# Nanobody variants against a cyclic nucleotide-binding protein

The target was a cyclic nucleotide-binding domain-containing protein from Betaproteobacteria.

Target sequence: MSQFPLLQPLAREALEPLSARMALRSFPRRAMVMGKENPTQELGFLVEGRLQGVDFTVDGRSVGMYFVDPGDYFGELALVDGKPPSEFVIAAVKSTVAFLDGAAARELILGHPALAQAVMARLAQRVRTVMAQRTLLSLPNPFQRLCVLLLQLPQRPVDGVAEVAQAPTHQELAIMINASRETVTRAFQVLFLHKVLVREGNILKLMQPELMRDIAEGRADPPKA

Starting nanobody, numbered sequentially along the chain: EVQLLESGGGEVQPGGSLRLSCAASGFTFSDYEMSWYRQAPGKQREWVSTIDSDGTTYYAESVKGRFTISRDNAKNTLYLQMSSLRAEDTAVYYCAAVPDGDDDDDDYDYNLRYYWGQGTLVTVKP

Structure prediction before any mutation:
């Protein structure tokens, strides 16, 4: 229970009955954990593994919206507005989820202002993220979209070089920019070849940030392979 | 066109058995991960069991030891043998298919589209 930040404001006396009301379910990779427009309302907490919120295009391609990491929760949208979920949740890897039924989850959140505030803050952040992604996806060139996305990632200067400390995987980036993983990998190869980026482990160093901004803003073409 | 057609549902007494079948067409059956899902009235669709293209099986904890998933690639048919049935197993059971590819070579397909049948009703009398 303490592994779930949403529940940390609760006293132990509130947590013990809550844990008895949760149902653990395991899912293999790619299993659907929660269906779009499902009338059932449950609040899910990821114990182990990784989930992904997705929708699908008409031709069946997935469009990634967010990830759920261990300790995080999902399914809160339907609890807030009473409408079915707006997206699918699938297991990106083998995962274990603790589910709390919707009536119990609503009672819990509404009965504790700190939890209600945390859920509202999560929803506000999701709206901001979706708005940013919508703007990104208006750009037709996936190389340009990648450059925009990389410049939006949290950065810190280390010895005068901007670094992205926990760079997303190529698959994660591909989902975020609606491109193939192969397209993202090829774009990275070009950026590495021309020393626009340097990778050290999970750290990306932005060596030519002005060129990257010019590409992102459409003022320059991507370097040739 | 992908088609999945479930059959074998019906009414059964507690402790009884049923065998569900799903006839598949419109895709290379042996290349697909096949699953059973179920949905009771007013509940969300719930994963029951999966068999991947190499025959490895997975089960939800609530059905492990009672249900057996299998496939016959020559007949393009997925099966679910259900035994020791309980009232809580009452649901519409759906066959599902998704392309089986989870390594780097699958990234330009990106196709996580789930194909669903229309379902077959299983009722376990109280």
């Amino acid at each position: 229970m303490s592994q779930f930040p949403l529940l940390q404001p609760l006293a132990r006396e509130a947590l013990e009955p809550l844990s008895a009301r949760m149902a653990l379910r395991s899912f293999p990779r790619r299993a659907m954990v929660m269906g779009k427009e499902n009338p059932t309302q449950e609040l899910g907490f990821l114990v182990e593994g990784r989930l992904q919120g997705v929708d699908f295009t008409v031709d069946g391609r997935s469009v990634g919206m967010y990830f759920v990491d261990p300790g995080d929760y999902f399914g809160e949208l339907a609890l807030v507005d009473g409408k079915p979920p707006s997206e699918f949740v699938i297991a990106a890897v083998k995962s274990t989820v603790a589910f709390l039924d919707g009536a119990a989850a609503r009672e819990l959140i509404l009965g504790h202002p700190a939890l209600a505030q945390a859920v509202m803050a999560r929803l506000a952040q999701r709206v901001r993220t979706v708005m940013a992604q919508r703007t990104l996806l208006s750009l037709p060139n996936p190389f340009q979209r990648l450059c925009v996305l990389l410049l939006q990632l949290p950065q810190r200067p280390v010895d005068g070089v901007a670094e992205v400390a926990q760079a997303p995987t190529h698959q994660e980036l591909a989902i975020m920019i609606n491109a193939s993983r192969e397209t993202v990998t090829r774009a990275f190869q070009v950026l590495f070849l021309h020393k626009v980026l340097v990778r050290e482990g999970n750290i990306l160093k932005l060596m030519q940030p002005e060129l990257m901004r010019d590409i992102a803003e459409g003022r320059a073409d991507p370097p040739k392979a | 066109e992908v088609q999945l057609l479930e059959s074998g549902g019906g009414e059964v007494q507690p402790g009884g058995s049923l065998r569900l079948s799903c006839a598949a067409s419109g895709f290379t059956f042996s290349d697909y991960e096949m699953s059973w899902y179920r949905q009771a009235p007013g509940k969300q669709r719930e994963w029951v069991s999966t068999i991947d293209s190499d025959g490895t099986t997975y089960y939800a904890e609530s059905v492990k030891g009672r249900f057996t998933i299998s496939r016959d690639n020559a007949k393009n048919t997925l099966y679910l043998q259900m035994s020791s049935l309980r009232a809580e197993d009452t649901a519409v059971y759906y066959c599902a298919a998704v392309p089986d590819g989870d390594d780097d070579d699958d990234d330009y397909d990106y196709n996580l589209r789930y194909y669903w049948g229309q379902g077959t009703l299983v009722t376990v009398k109280p």

The structures and binding changes described here all came from computational prediction, not from measurement.

## The CDRs around target R30 and S62

E33D was predicted to be favorable for binding and became the baseline. The starting nanobody could not be placed reliably on the target, whereas this mutant docked with D33, in CDR1, just grazing target R30. So light a contact did not explain the gain.

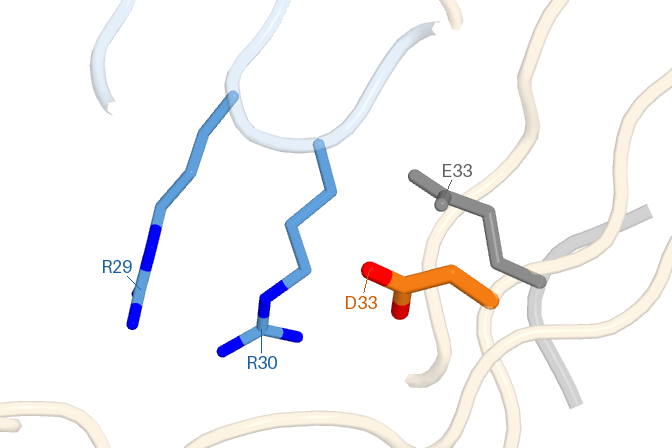
E33D beside target R29 and R30, with the old side chain in gray, the new one in orange and target residues in blue. Each close-up shows one of several predicted models, with close polar atoms joined by dashes; the discussion ignores those that don't recur across predictions.

When L112D was introduced in CDR3, predicted binding was impaired. L112 had made a backbone-to-backbone hydrogen bond with target S62, and the mutant had no dependable placement. Aspartate has the same backbone groups, so the leucine side chain probably helped position them.

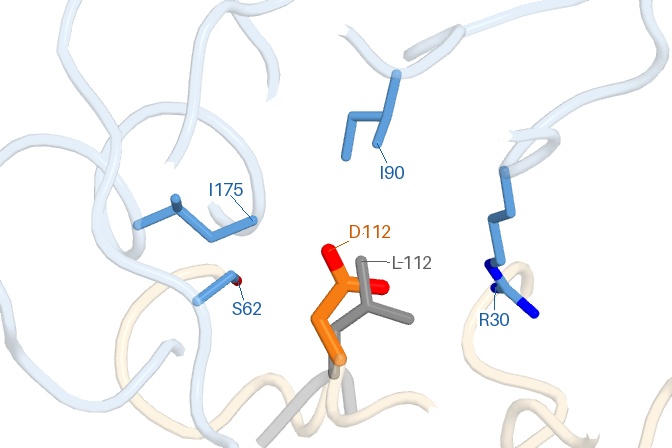
L112D laid onto the earlier design's pose, with target R30, S62, I90 and I175.

The D100Y mutant was predicted to bind far worse. D100 in CDR3 had only brushed target R30, yet tyrosine left the docking uncertain. Lost charge attraction or added bulk may have been responsible.

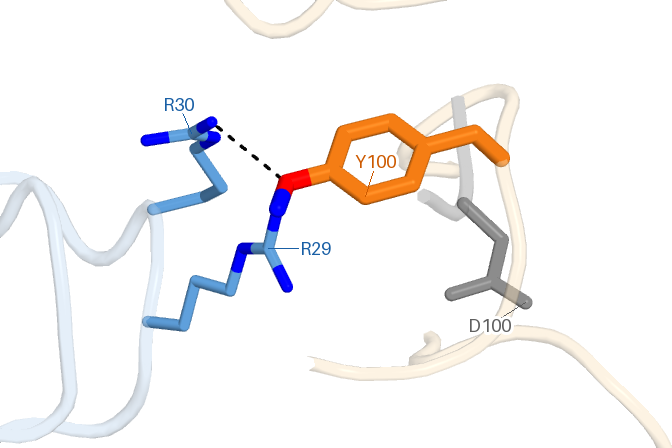
D100Y near target R29 and R30.

## CDR3 and the surface around target I90

D106R + D109V was strongly favorable for predicted binding and became the baseline. The pose shifted, and binder residue 106 traded a faint contact with target R181 for faint ones with R29, A92 and V93. D109 had lacked a steady partner, but V109 nestled against target R29, I90 and A92 and hydrogen-bonded through its backbone to Q52. Binder D100 and D107 gained salt bridges to target R30 and R50, respectively. Valine plausibly suited the nonpolar patch better than a carboxylate, although neither edit was tested alone.

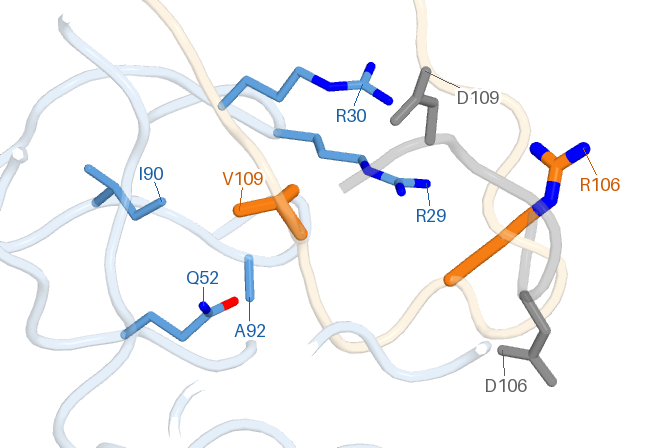
D106R + D109V with target R29, R30, Q52, I90 and A92, the old binder laid onto the new pose.

With P99G + V109T, the computed verdict was essentially no change, and the baseline stayed. Glycine skimmed target R30 as proline had, while T109 gave up valine's contacts and scarcely reached target S62. In the shifted pose, new contacts such as binder W116 against target M32 may have compensated.

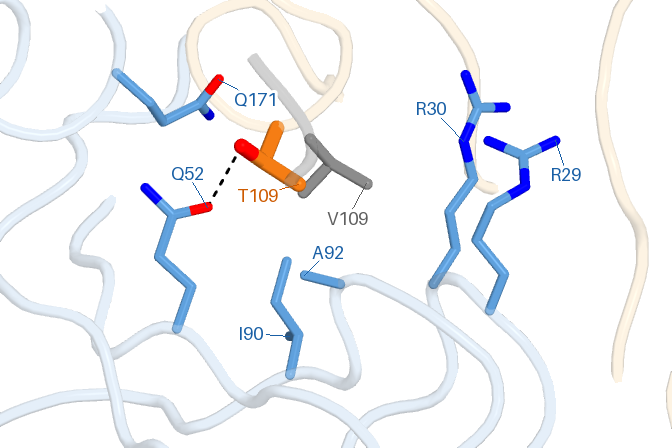
V109T with target R29, R30, Q52, I90, A92 and Q171.

The Y108Q + V109N mutant was expected to bind worse. Y108 had rested against target F67, Q171 and R181, but glutamine kept only a trace of the R181 contact, and N109 found no steady partner. These polar amides probably could not replace the lost packing, though the cost could not be divided between them.

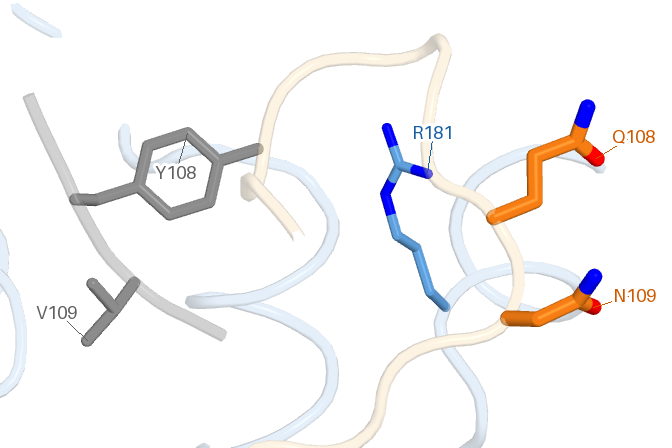
Y108Q + V109N near target R181, the old binder laid onto the new pose.

## The target's P28 to R30 loop and its surroundings

G101D was neutral for predicted binding and was not kept. Where glycine had only grazed target R30, aspartate lay against it and formed a salt bridge with target R29. Binder D100 lost its bridge to R30, however, so the changes may have cancelled.

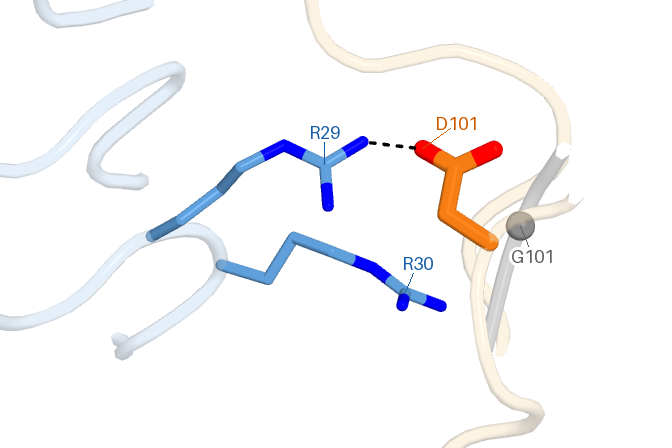
G101D beside target R29 and R30.

Introducing D54G left predicted binding about the same, and it was set aside. Neither residue at this CDR2 position made lasting contact with the target.

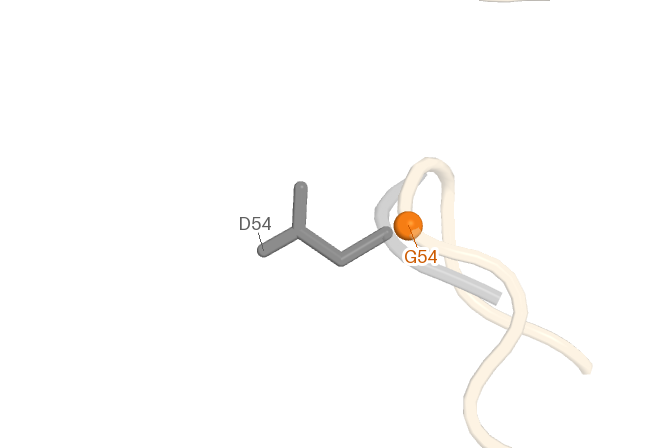
D54G, with no target residue close enough to be drawn.

The V109I mutant was modelled to bind about as well, so valine stayed. Isoleucine retained the contacts with target R29, A92 and Q52 and exchanged I90 for R30. The site apparently accepted either branched hydrophobic residue, with no reward for the extra carbon.

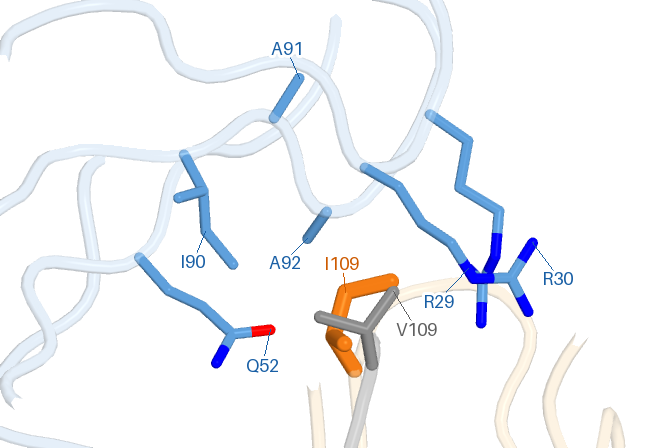
V109I among target R29, R30, Q52, I90, A91 and A92.

D33T + T50Y was strongly unfavorable for predicted binding. In this baseline D33 formed a salt bridge with target R30, which threonine hardly reached. Y50 in CDR2 turned a light touch on target P28 into real packing and hydrogen-bonded to the R29 backbone, but binder L112 and Y114 lost contacts. The missing charge, the bulky ring or both could have done the damage.

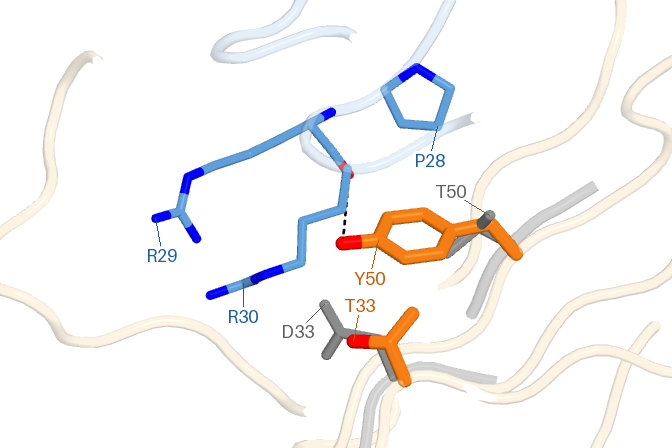
D33T + T50Y with target P28, R29 and R30.

When V98Q + G101E was introduced, the prediction was weaker binding. Q98 kept valine's contact with target R30 and added a hydrogen bond to its backbone. E101 lost glycine's slight touch on that arginine, and binder D100 lost its salt bridge to it, which may have outweighed the new bond.

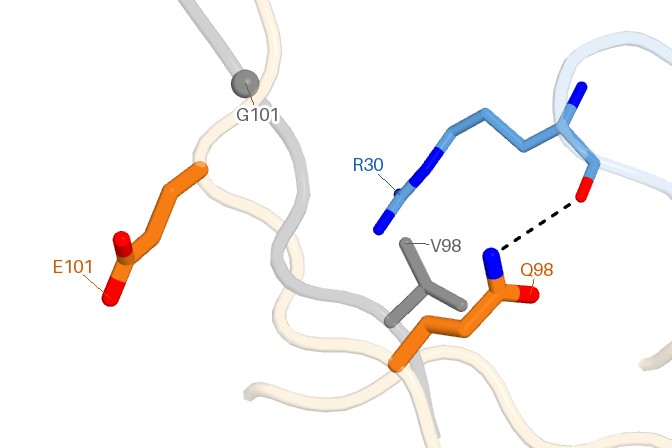
V98Q + G101E beside target R30.

## CDR3 along the target's strands and helices

The Y108G + V109T mutant was predicted to bind worse. The packing at both positions vanished: G108 merely skimmed target S180, and T109 had no stable contact. The pose moved, and binder D33 and D100 lost their bridges to target R30. Since V109T had been tolerated alongside P99G, losing the tyrosine was the likelier cause.

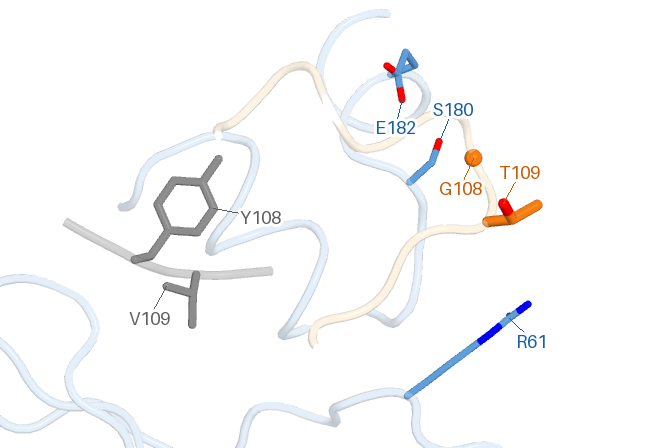
Y108G + V109T with target R61, S180 and E182, the old binder laid onto the new pose.

D100W + V109Y was highly unfavorable for computed binding. W100 leaned on target R29 in place of the R30 salt bridge. Y109 left valine's patch for target Q171 and I175, while binder Y108 lost its hold on target R29 and F67. The larger residue at 109 may have crowded its neighbor, but an aromatic at 100 had also fared badly alone.

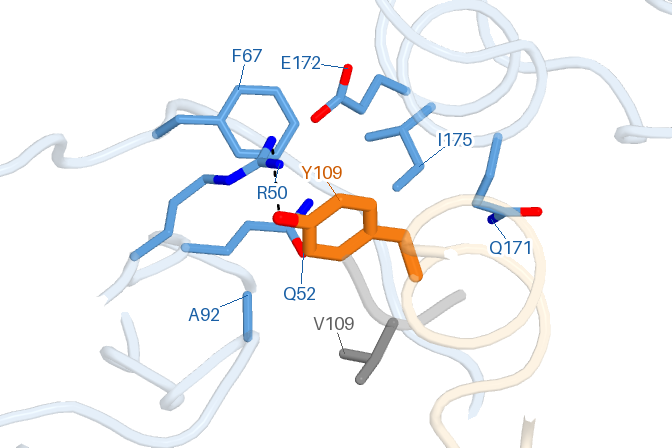
V109Y among target R50, Q52, F67, A92, Q171, E172 and I175.

When L112D was tried on this baseline, predicted binding was severely impaired. Leucine had sat against target R30 and I90 with its backbone bonded to S62, and aspartate again left the complex without a reliable arrangement. A charge was probably costly where leucine had covered nonpolar surface.

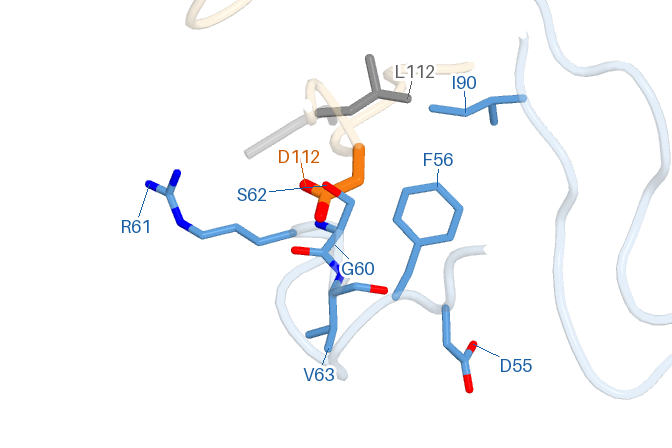
L112D laid onto the earlier design's pose, with target residues including F56, R61, S62 and I90.

The N111W + Y114L mutant was expected to bind worse. Binder position 111 made only glancing contacts before and after. Y114 had covered target M32, F56 and I90 and hydrogen-bonded to the backbones of R30 and M32, whereas leucine held nothing steadily and the pose shifted. That pointed to the lost ring and hydroxyl, without clearing N111W.

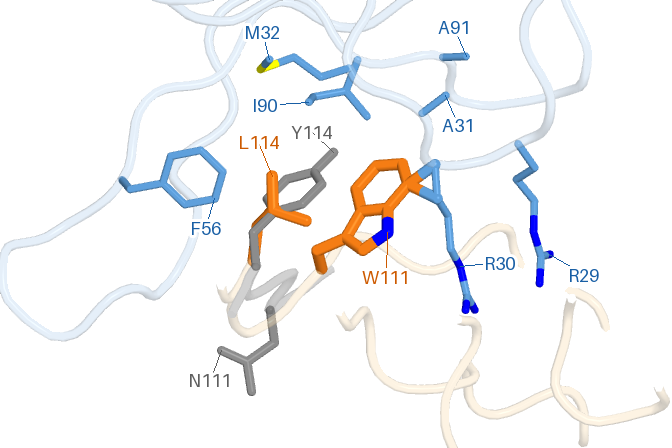
N111W + Y114L with target residues including R30, M32, F56 and I90.

G101D + R106D was favorable for predicted binding and became the baseline. D101 turned glycine's faint contact with target R30 into a salt bridge. Restoring D106 replaced a loosely engaged arginine with a salt bridge to target R181, a hydrogen bond to Q171 and a backbone hydrogen bond to R29. Binder Y108 also gained contacts with target Q52 and A174. Because G101D alone had been neutral, R106D appeared to make the difference, at least with D101 present, probably because an acid suited the nearby target arginines.

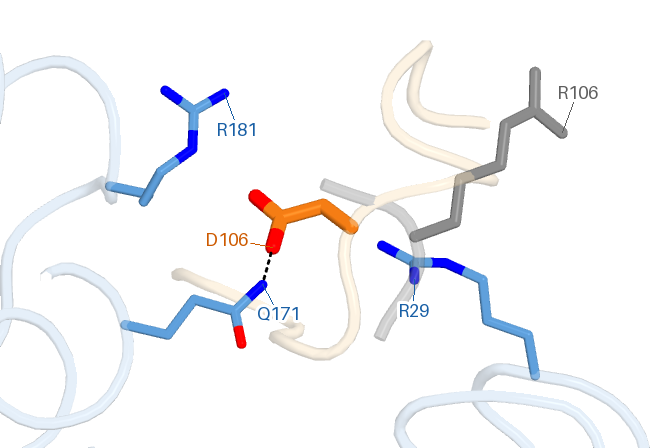
R106D with target R29, Q171 and R181.

With Y108F + N111E, the computed verdict was a large impairment. Y108 had hydrogen-bonded to the backbones of target A174, I175 and A179. Phenylalanine, lacking the hydroxyl, lost those bonds and kept only its packing with target Q52 and F67. E111 stayed against target R61 but lost the backbone bond to S62, and binder Y110 came away from target N178 to S180. The hydroxyl plausibly anchored this stretch, though its effect was not isolated.

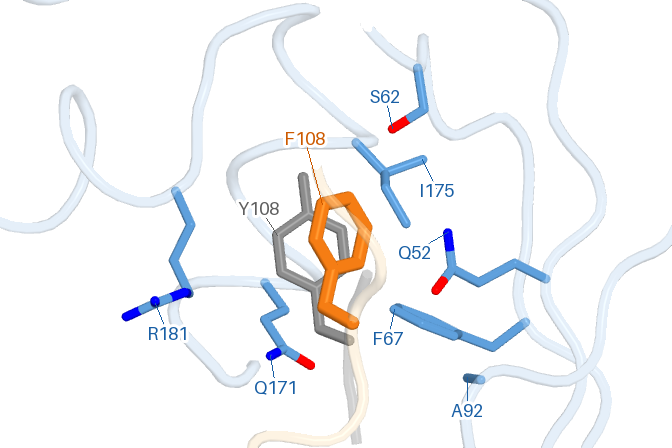
Y108F among target Q52, S62, F67, A92, Q171, I175 and R181.

## The interface as a whole

The best design carried E33D + G101D + D109V and was predicted to bind far better than the start, with a confidently modelled interface.

Final sequence: EVQLLESGGGEVQPGGSLRLSCAASGFTFSDYDMSWYRQAPGKQREWVSTIDSDGTTYYAESVKGRFTISRDNAKNTLYLQMSSLRAEDTAVYYCAAVPDDDDDDDDYVYNLRYYWGQGTLVTVKP

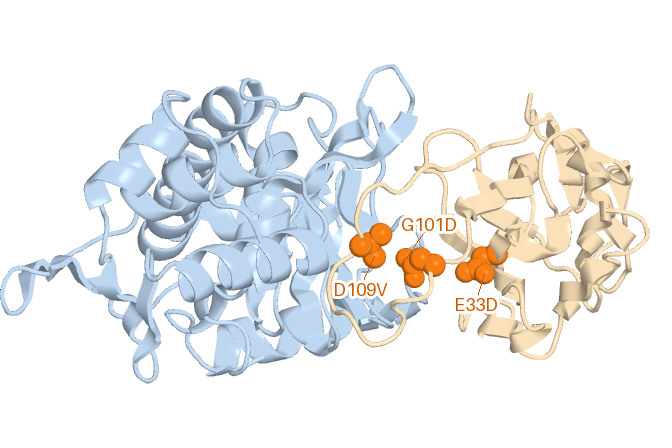
The final complex, with the target in pale blue, the binder in pale orange and side chains that differ from the start as orange spheres.

The predictions favored aspartates facing the target's arginines: binder D33, D100 and D101 around R30, and D106 at R181. They also favored a compact, branched residue such as valine or isoleucine at binder position 109, near target A92, and leucine at 112, with its backbone paired to target S62.

Tyrosines supplied both packing and hydrogen bonds, binder Y108 between target F67 and the A174 to S180 stretch, and Y114 by target M32, F56 and I90. Binder Y110, N111 and framework residues Y37, Q44 and W47 added contacts whose individual value was untested.

The clearest things to avoid, by these predictions, were aspartate at binder position 112 and an aromatic at 100. Every mutant that replaced Y108 or Y114, or removed the acid at 33, also fared worse, though always alongside a second edit.